Recognition of a death-on-curing family toxin by an antibody Fv

The target was a type II toxin-antitoxin system death-on-curing family toxin from a Bacillota bacterium: MIFYFSKGDVLHIHAKLIDDFGGSQGLRDEGMLESSIYTPLQTFASQDLYPTAVEKITRLSFGLAMDHPFIDGNKRIASAVLYLGLKANSFDFQASDREVIQEFLSLASGEITYMAFLSWVKSHIE

The starting binder was an antibody Fv: VH: QVQLVQSGAELKKPGSSVKVSCKASGYSIFEYVTNWVKQAPGQGLEWIGRIFALRDRTHYNQDFKDKATLTVDKSTNTAYMELSSLRSEDTAVYYCARNADQAIDDWGQGTLVTVSS VL: DIQMTQSPSTLSASVGDRVTITCKASENIMTELSWYQQKPGKAPKLLIYGASNLQTGVPSRFSGSGSGTDFTLTISSLQPDDFATYYCGQYVEYHTTFGQGTKVEVK

Co-folded model of the target and the binder:
């Protein structure tokens, strides 16, 4: 059984992160949020496009960081769902917040691809 | 505003080489990936390779690894592609393009390289 | 390498038509696909990234859909400015590959 976040889960976690760390509450683009949440659940030819828990959670994290659905805290929510989602699926993610943010910056600069990011996440779980 | 300006058209003889420049403005070319793309007359787009100077990483299409050499000059904010041992099939328009957020997004105007016997 | 096959190669259409162009990948590329427009003598222009995300400044009559290996670019009501050649490109790994192009021309 794979744990995955609902839209409500992501909104709740984001609101709490903004309350704890500051910034502006709210969505910049609800369509981008929905895309980030539902893309990992897509199927192709009746098979999951992202079949494993690690793939689903990593794709969600990537979408939140890169597509900026929130006014503030997009990288923070992306990191939080990565940790929380992997833990909820019985994986122990061994990377600091700073390391995750660095990978997002490498993605944004075009230096690494999504597949490279996924490989990096896999190399940091136990 | 992000802009890539390429050097002018080149007329070359077979066996020679050419170095096409791609000057960036509005961003640091050192900190973003630059792609190079070939378009032969009447043909589609063919990816040559990419360079990310900040981490000293370059990737080539296998078909071009003995043909093209990619470099970046940080001091002039300029990327270069050198094509060696020119042949008639190297006649094409060559584009440089910035890669950000996983996709190629901003393109130079193109440089026509003509190789004639 | 991942092969990208576009269909059709040429398409004749009139202003106001709904135009559909397809792109098929030789293997699963998830949603890592972009669409480009190119007019004669001009550089390509990015229209769509991530299969369905509209680039800033691109008219809303353009839309993208699909995932895995089957992707579609749709122009809901063709305008005179839309007569051009369209390319898909995948970026799953460092090596980008493009489809062969689809020329949309006046009927």
């Amino acid at each position: 059984m794979i744990f995955y976040f609902s839209k409500g889960d992501v909104l709740h976690i984001h609101a709490k992160l903004i309350d704890d760390f500051g910034g502006s509450q709210g969505l910049r683009d609800e369509g981008m949020l929905e895309s980030s949440i539902y893309t990992p659940l897509q199927t192709f030819a009746s098979q999951d496009l992202y079949p494993t828990a690690v793939e689903k959670i990593t794709r969600l994290s990537f979408g939140l960081a890169m597509d900026h659905p929130f006014i503030d805290g997009n990288k923070r929510i992306a990191s939080a769902v990565l940790y929380l989602g992997l833990k909820a699926n019985s994986f122990d993610f061994q990377a600091s917040d700073r390391e995750v943010i660095q990978e997002f910056l490498s993605l944004a600069s075009g230096e690494i691809t999504y597949m490279a990011f996924l490989s990096w996440v896999k190399s940091h779980i136990e | 505003q992000v802009q890539l300006v390429q050097s002018g058209a080149e007329l070359k003889k077979p066996g020679s080489s050419v170095k096409v420049s791609c000057k960036a403005s509005g961003y640091s070319i050192f900190e973003y990936v630059t792609n190079w793309v070939k378009q032969a007359p009447g043909q589609g787009l063919e990816w040559i390779g990419r360079i990310f100077a900040l981490r000293d990483r370059t990737h080539y299409n296998q078909d071009f690894k003995d043909k093209a050499t990619l470099t970046v000059d940080k001091s002039t904010n300029t990327a270069y592609m050198e094509l060696s041992s020119l042949r008639s099939e190297d006649t094409a328009v060559y584009y440089c393009a910035r890669n950000a957020d996983q996709a190629i997004d901003d393109w130079g105007q193109g440089t026509l390289v003509t190789v004639s016997s | 390498d991942i092969q990208m096959t576009q269909s059709p190669s040429t398409l004749s259409a009139s202003v106001g038509d709904r135009v559909t162009i397809t792109c098929k990948a030789s293997e699963n590329i998830m949603t890592e696909l972009s669409w480009y427009q190119q007019k004669p003598g001009k550089a390509p222009k990015l229209l769509i990234y991530g299969a369905s995300n509209l680039q800033t400044g691109v008219p809303s009559r353009f839309s993208g859909s699909g995932s895995g290996t089957d992707f579609t670019l749709t122009i809901s009501s063709l305008q005179p400015d839309d007569f051009a050649t369209y390319y898909c490109g995948q970026y799953v790994e460092y090596h980008t590959t493009f489809g062969q192009g689809t020329k949309v021309e006046v009927k």

The site centered on target residues Leu107 to Met115, where a loop joins two helices, and extended to a helical face bearing Arg59, Phe62, Met66 and Asp67. Initially, VH Tyr32, Val33 and Phe52 lay against target Ser109, Gly110 and Glu111, and VH Arg55 and Arg57 formed salt bridges with that glutamate. VL Glu32 paired with target Arg59.

All structures and binding effects described here were computed, and none was measured. Residues are numbered sequentially along each chain. Each mutant was compared with the template, the best design up to that point.

Following the introduction of aspartate in place of VH Phe52 and tyrosine in place of VL Val92, predicted binding was severely impaired. The phenylalanine had rested on target Ser109 and Glu111, while the valine grazed Thr113 and Met115. No reliable pose emerged. A carboxylate beside Glu111 could have been repelled, but either mutation might have been responsible.

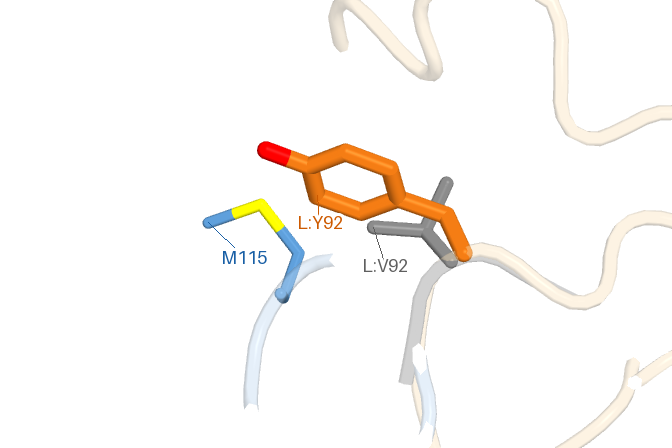
Tyrosine in place of VL Val92, overlaid on the template pose near target Met115, with the old side chain gray, the new one orange and the target blue. Here and below, any dashes link polar atoms that lie close in one sampled model; the text counts only contacts that most of the models share.

For methionine in place of VH Phe52, with tyrosine, aspartate and leucine in place of VL Glu32, Tyr49 and Asn53, predicted affinity declined steeply. The complex could not be modelled with confidence. Tyrosine could not preserve the salt bridge to target Arg59, and the aspartate replaced a residue near the similarly acidic Asp67, so there were several plausible causes.

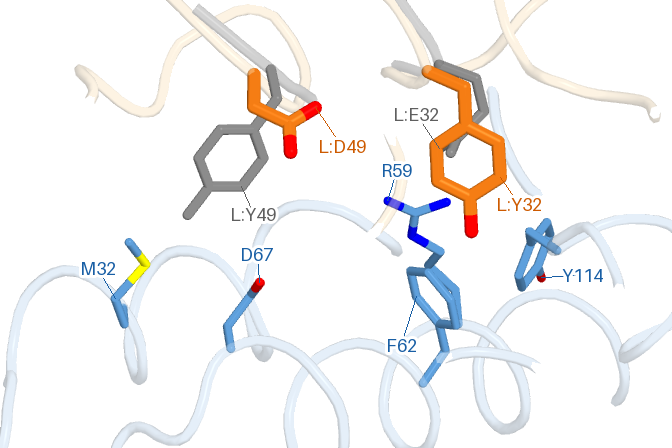
Tyrosine and aspartate in place of VL Glu32 and Tyr49, overlaid on the template pose near target Met32, Arg59, Phe62 and Asp67.

In the presence of arginine in place of VH Gln102, valine in place of VL Thr31 and aspartate in place of VL Tyr94, modelled binding appeared enhanced. The glutamine had hydrogen-bonded to the target backbone at Leu107, Ile112 and Tyr114. Arginine instead lay along Phe62 and Met66 and formed a salt bridge with Asp67, which may have offset its proximity to the positive Arg59. VL Val31 exchanged a hydrogen bond to Arg59 for packing on Thr39, while VL Asp94 gave up the tyrosine's contacts with Ile112 and Thr113. All three mutations entered the template.

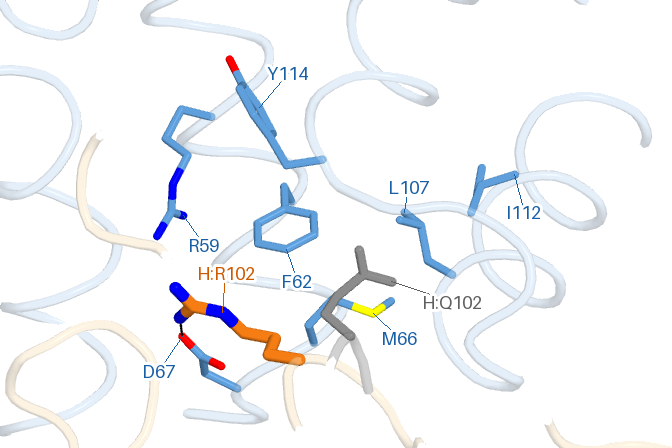
Arginine in place of VH Gln102, with target Arg59, Phe62, Met66, Asp67 and Leu107.

Given tyrosine in place of VL Val92 alone, binding was expected to be greatly diminished. The valine's backbone had hydrogen-bonded to target Thr113, and the mutant had no dependable pose. The larger ring probably lacked room in this template.

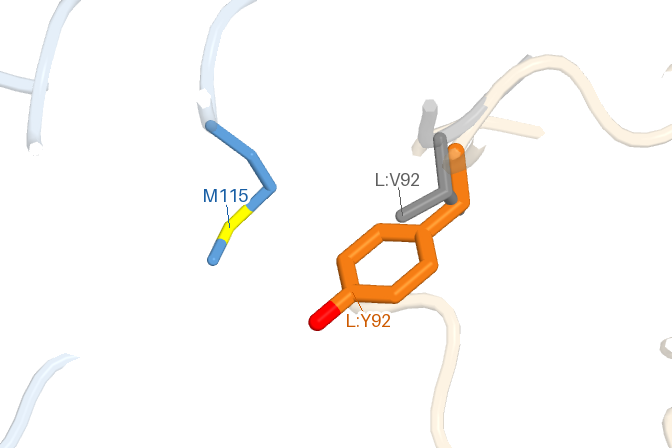
Tyrosine in place of VL Val92, overlaid on the template pose near target Met115.

With methionine and threonine in place of VH Phe52 and Arg102, and phenylalanine in place of VL Tyr49, the complex showed badly impaired predicted binding. Its geometry was uncertain. Short, neutral threonine could not reproduce the arginine's salt bridge to target Asp67, although loss of the ring against Ser109 and Glu111 may also have mattered.

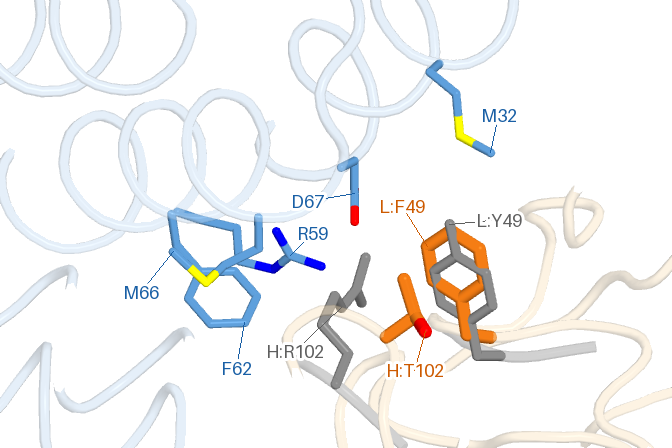
Threonine in place of VH Arg102 and phenylalanine in place of VL Tyr49, with target Met32, Phe62, Met66 and Asp67.

Arginine in place of VH Tyr32, together with phenylalanine in place of VL Leu54, brought a decline in computed affinity. The tyrosine had packed against target Ser109, whereas arginine only brushed Ala108 and Ser109. The leucine's faint contact with target Met32 disappeared, as did a hydrogen bond from VL Asn53 to Ser35. A flat ring perhaps covered Ser109 better than a flexible, charged chain.

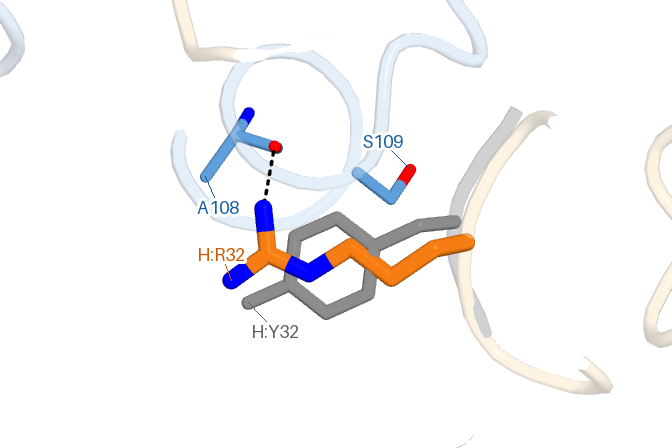
Arginine in place of VH Tyr32, with target Ala108 and Ser109.

With phenylalanine and glycine in place of VH Tyr32 and Ala100, binding appeared enhanced in the prediction. Phenylalanine kept the packing on target Ser109, suggesting that the hydroxyl was dispensable. Glycine lightly touched Leu107 and Gly110 as well as Ala108, and neighboring VH Asn99 gained a hydrogen bond to the Gly110 backbone. Removing a methyl group may have let the loop settle closer. This mutant became the template.

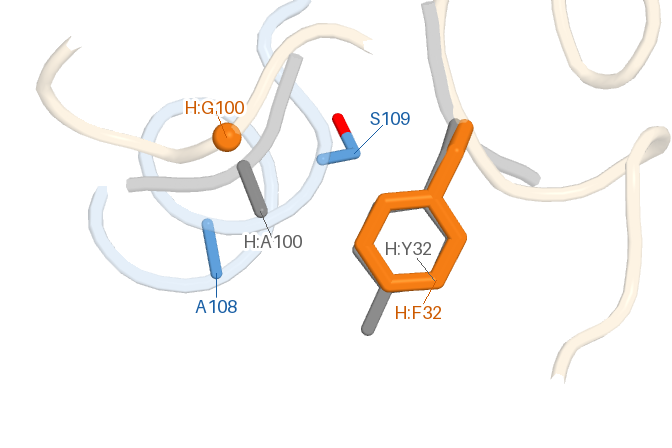
Phenylalanine and glycine in place of VH Tyr32 and Ala100, with target Ala108 and Ser109.

Given tyrosine back in place of VH Phe32, and alanine and asparagine in place of VH Val33 and Asp101, improved binding was expected. Positions 32 and 33 kept their contacts, including a backbone hydrogen bond from 33 to target Ser109. The aspartate had packed on Met66 and Ala108, whereas asparagine both packed on Met66 and hydrogen-bonded to its backbone. An amide can donate to a carbonyl as a carboxylate cannot, which may explain part of the gain. All three were retained.

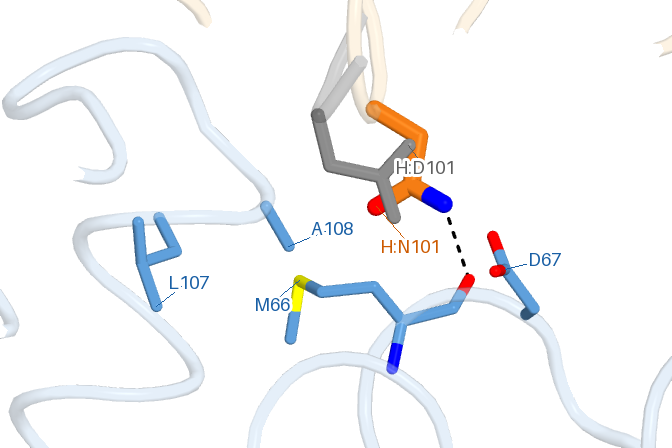
Asparagine in place of VH Asp101, with target Met66, Asp67, Leu107 and Ala108.

After proline was put in place of VH Arg55 and serine in place of VL Asp94, predicted binding was severely impaired. The arginine had packed on target Gln102 and paired with Glu111, and the aspartate had by now acquired hydrogen bonds to Thr113. No credible pose remained. Proline removed a complementary charge and may have distorted its loop, while serine may have been too short.

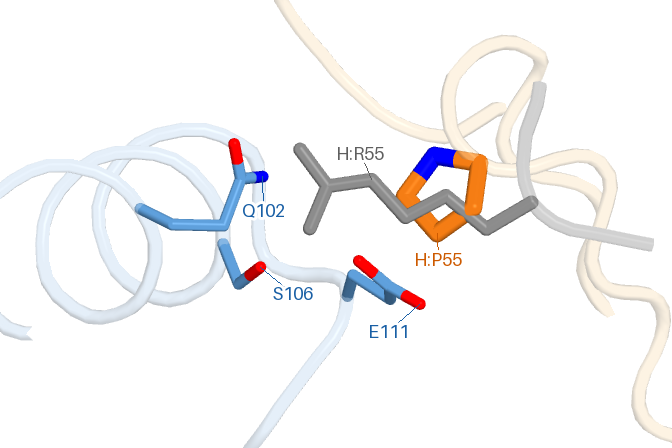
Proline in place of VH Arg55, with target Gln102, Ser106 and Glu111.

For serine in place of VH Ala103, with glycine, histidine and tyrosine in place of VL Met30, Gln55 and Val92, predicted affinity improved. VL Tyr92 preserved the valine's backbone hydrogen bonds to target Thr113 and Met115 and extended its packing from Met115 to Tyr114. VL Met30 had occupied the surface of Tyr50 and Tyr114, so its reduction to glycine plausibly made room for a ring that had fared poorly before, though the template had also changed elsewhere. The serine and histidine made no persistent contact, and VH Arg55 lost its salt bridge. All four mutations were carried forward.

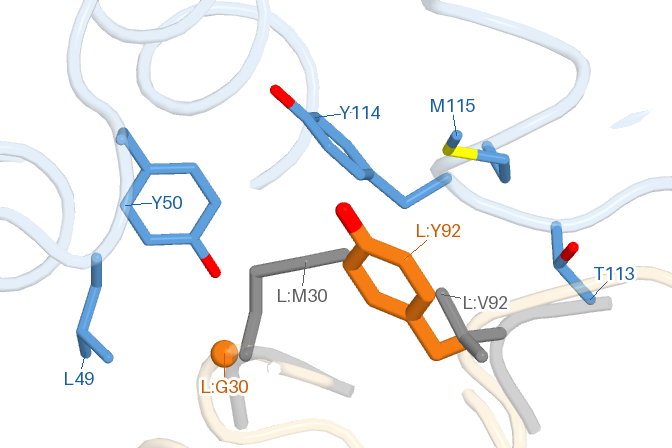
Tyrosine and glycine in place of VL Val92 and Met30, with target Tyr50, Thr113, Tyr114 and Met115.

In the presence of glycine in place of VH Asn99, modelled binding appeared stronger. The asparagine had packed on target Gly110, while glycine only skimmed Ser109 and Gly110. However, VH Asn101 gained a backbone hydrogen bond to Ala108 and more contact with Met66. The benefit therefore seemed indirect, with a smaller, more flexible residue seating its neighbors better despite hydrogen bonds lost from VH Arg55 and His59. The glycine joined the template.

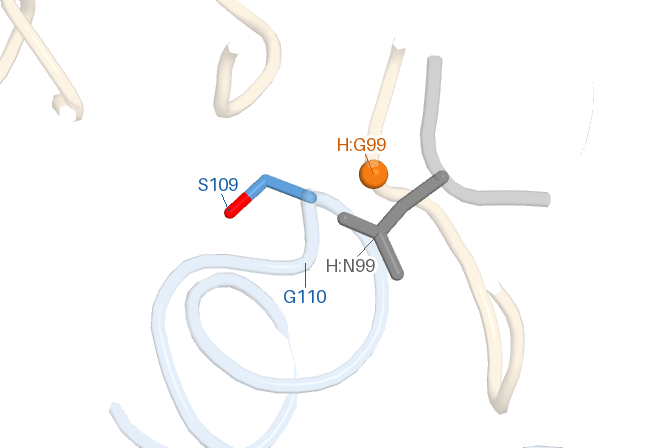
Glycine in place of VH Asn99, with target Ser109 and Gly110.

Given aspartate and valine in place of VL Glu32 and Tyr92, expected binding was greatly diminished. Aspartate kept the salt bridge to target Arg59 but lost the glutamate's packing on Phe62. Valine kept the backbone hydrogen bonds but no longer covered Tyr114, and the bond between VH Asn101 and Ala108 was lost. Preserving the charge pair was apparently insufficient when both side chains shrank.

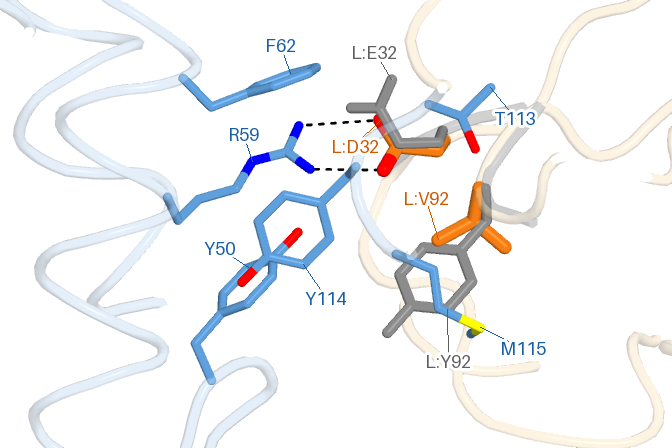
Valine and aspartate in place of VL Tyr92 and Glu32, with target Arg59, Phe62, Tyr114 and Met115.

With tyrosine and arginine in place of VH Phe52 and Asn101, and isoleucine and glycine in place of VL Val31 and Tyr91, the complex showed a large loss of predicted binding. No trustworthy pose was obtained. Arginine may have been too bulky for the asparagine's niche beside target Met66 and Ala108, and glycine removed a ring from Thr113, but the effects could not be separated.

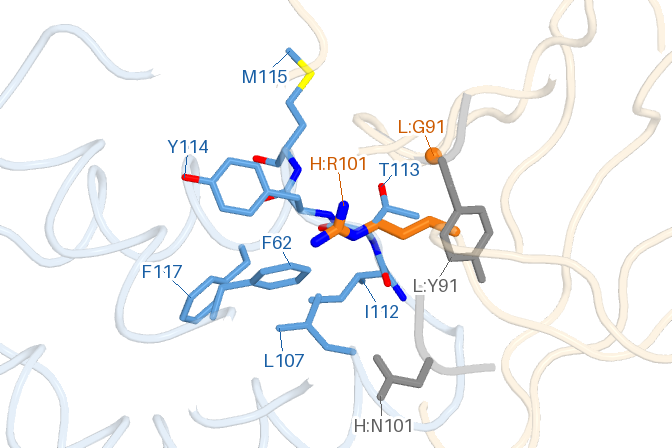
Arginine in place of VH Asn101 and glycine in place of VL Tyr91, overlaid on the template pose near target Phe62, Leu107, Thr113 and Tyr114.

Asparagine in place of both VH Arg55 and Arg102 produced a sharp decline in computed affinity. In the template these arginines paired with target Glu111 and Asp67, respectively. The mutant lacked a well-defined pose, consistent with a need for positive charge or reach at one or both positions.

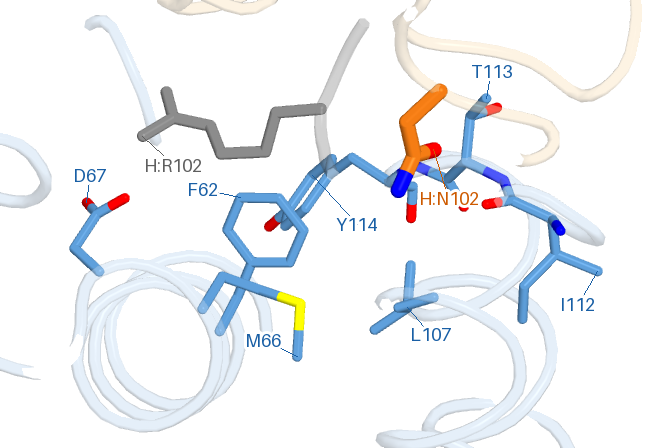
Asparagine in place of VH Arg102, overlaid on the template pose near target Phe62, Met66 and Asp67.

With leucine and isoleucine in place of VH Phe52 and Gly100, and valine and phenylalanine in place of VL Asn28 and Tyr91, modelled binding appeared diminished. Leucine still packed on target Ser109 and Glu111, but isoleucine touched less of the target loop than glycine had. Valine lost the asparagine's packing on Phe44 and hydrogen bond to the Leu49 backbone, and VL Phe91 only grazed Thr113 and Tyr114. Several small losses may have accumulated.

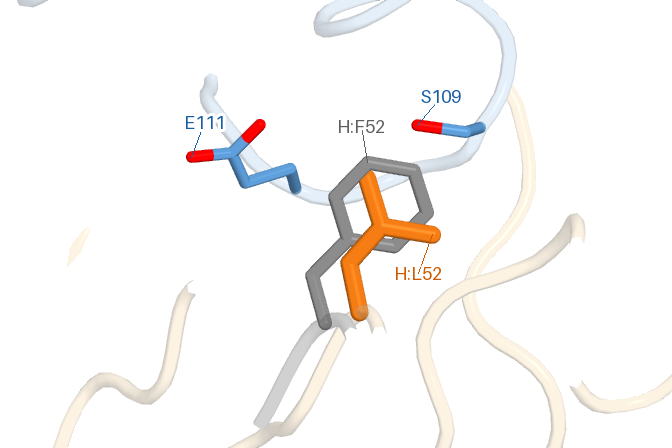
Leucine in place of VH Phe52, with target Ser109 and Glu111.

The best design overall was the template completed by VH Gly99, which had a confidently modelled interface and far better predicted binding than the starting Fv: VH: QVQLVQSGAELKKPGSSVKVSCKASGYSIFEYATNWVKQAPGQGLEWIGRIFALRDRTHYNQDFKDKATLTVDKSTNTAYMELSSLRSEDTAVYYCARGGNRSIDDWGQGTLVTVSS VL: DIQMTQSPSTLSASVGDRVTITCKASENIGVELSWYQQKPGKAPKLLIYGASNLHTGVPSRFSGSGSGTDFTLTISSLQPDDFATYYCGQYYEDHTTFGQGTKVEVK

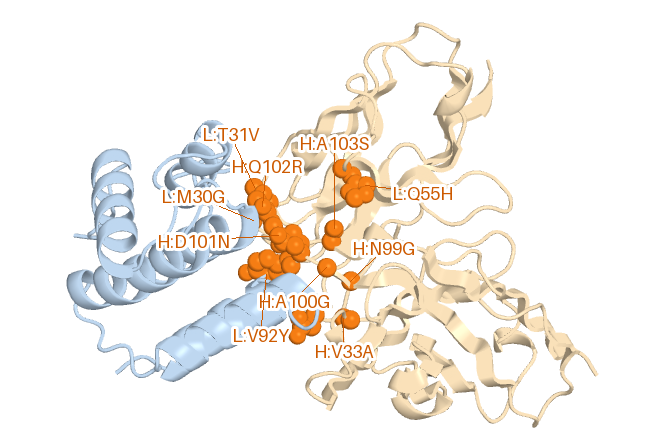
The final complex, with the target pale blue, the binder pale orange and side chains differing from the start as orange spheres.

The predictions favored a binder that closely followed the target backbone from Ala108 to Met115. This meant aromatic rings at VH 32 and 52 over Ser109, a small residue at VH 33, glycines at VH 99 and 100, and an amide at VH 101 beside Met66. Across the site, they favored VL Tyr91 and Asp94 against Thr113, and VL Tyr92 over Tyr114 and Met115 when accompanied by glycine at VL 30. At the edge, VL Asn28 and Val31 met target Phe44 and Thr39, respectively.

Long, complementary charged side chains were also preferred: VH Arg55 and Arg57 near Glu111, VH Arg102 across Phe62 and Met66 to Asp67, and VL Glu32 between Phe62 and Arg59. The computed results argued against shortening or neutralizing VH 55, VH 102 or VL 32, replacing VH Phe52, or adding bulk without making room. Most of these preferences came from combined mutations and were less certain for individual positions.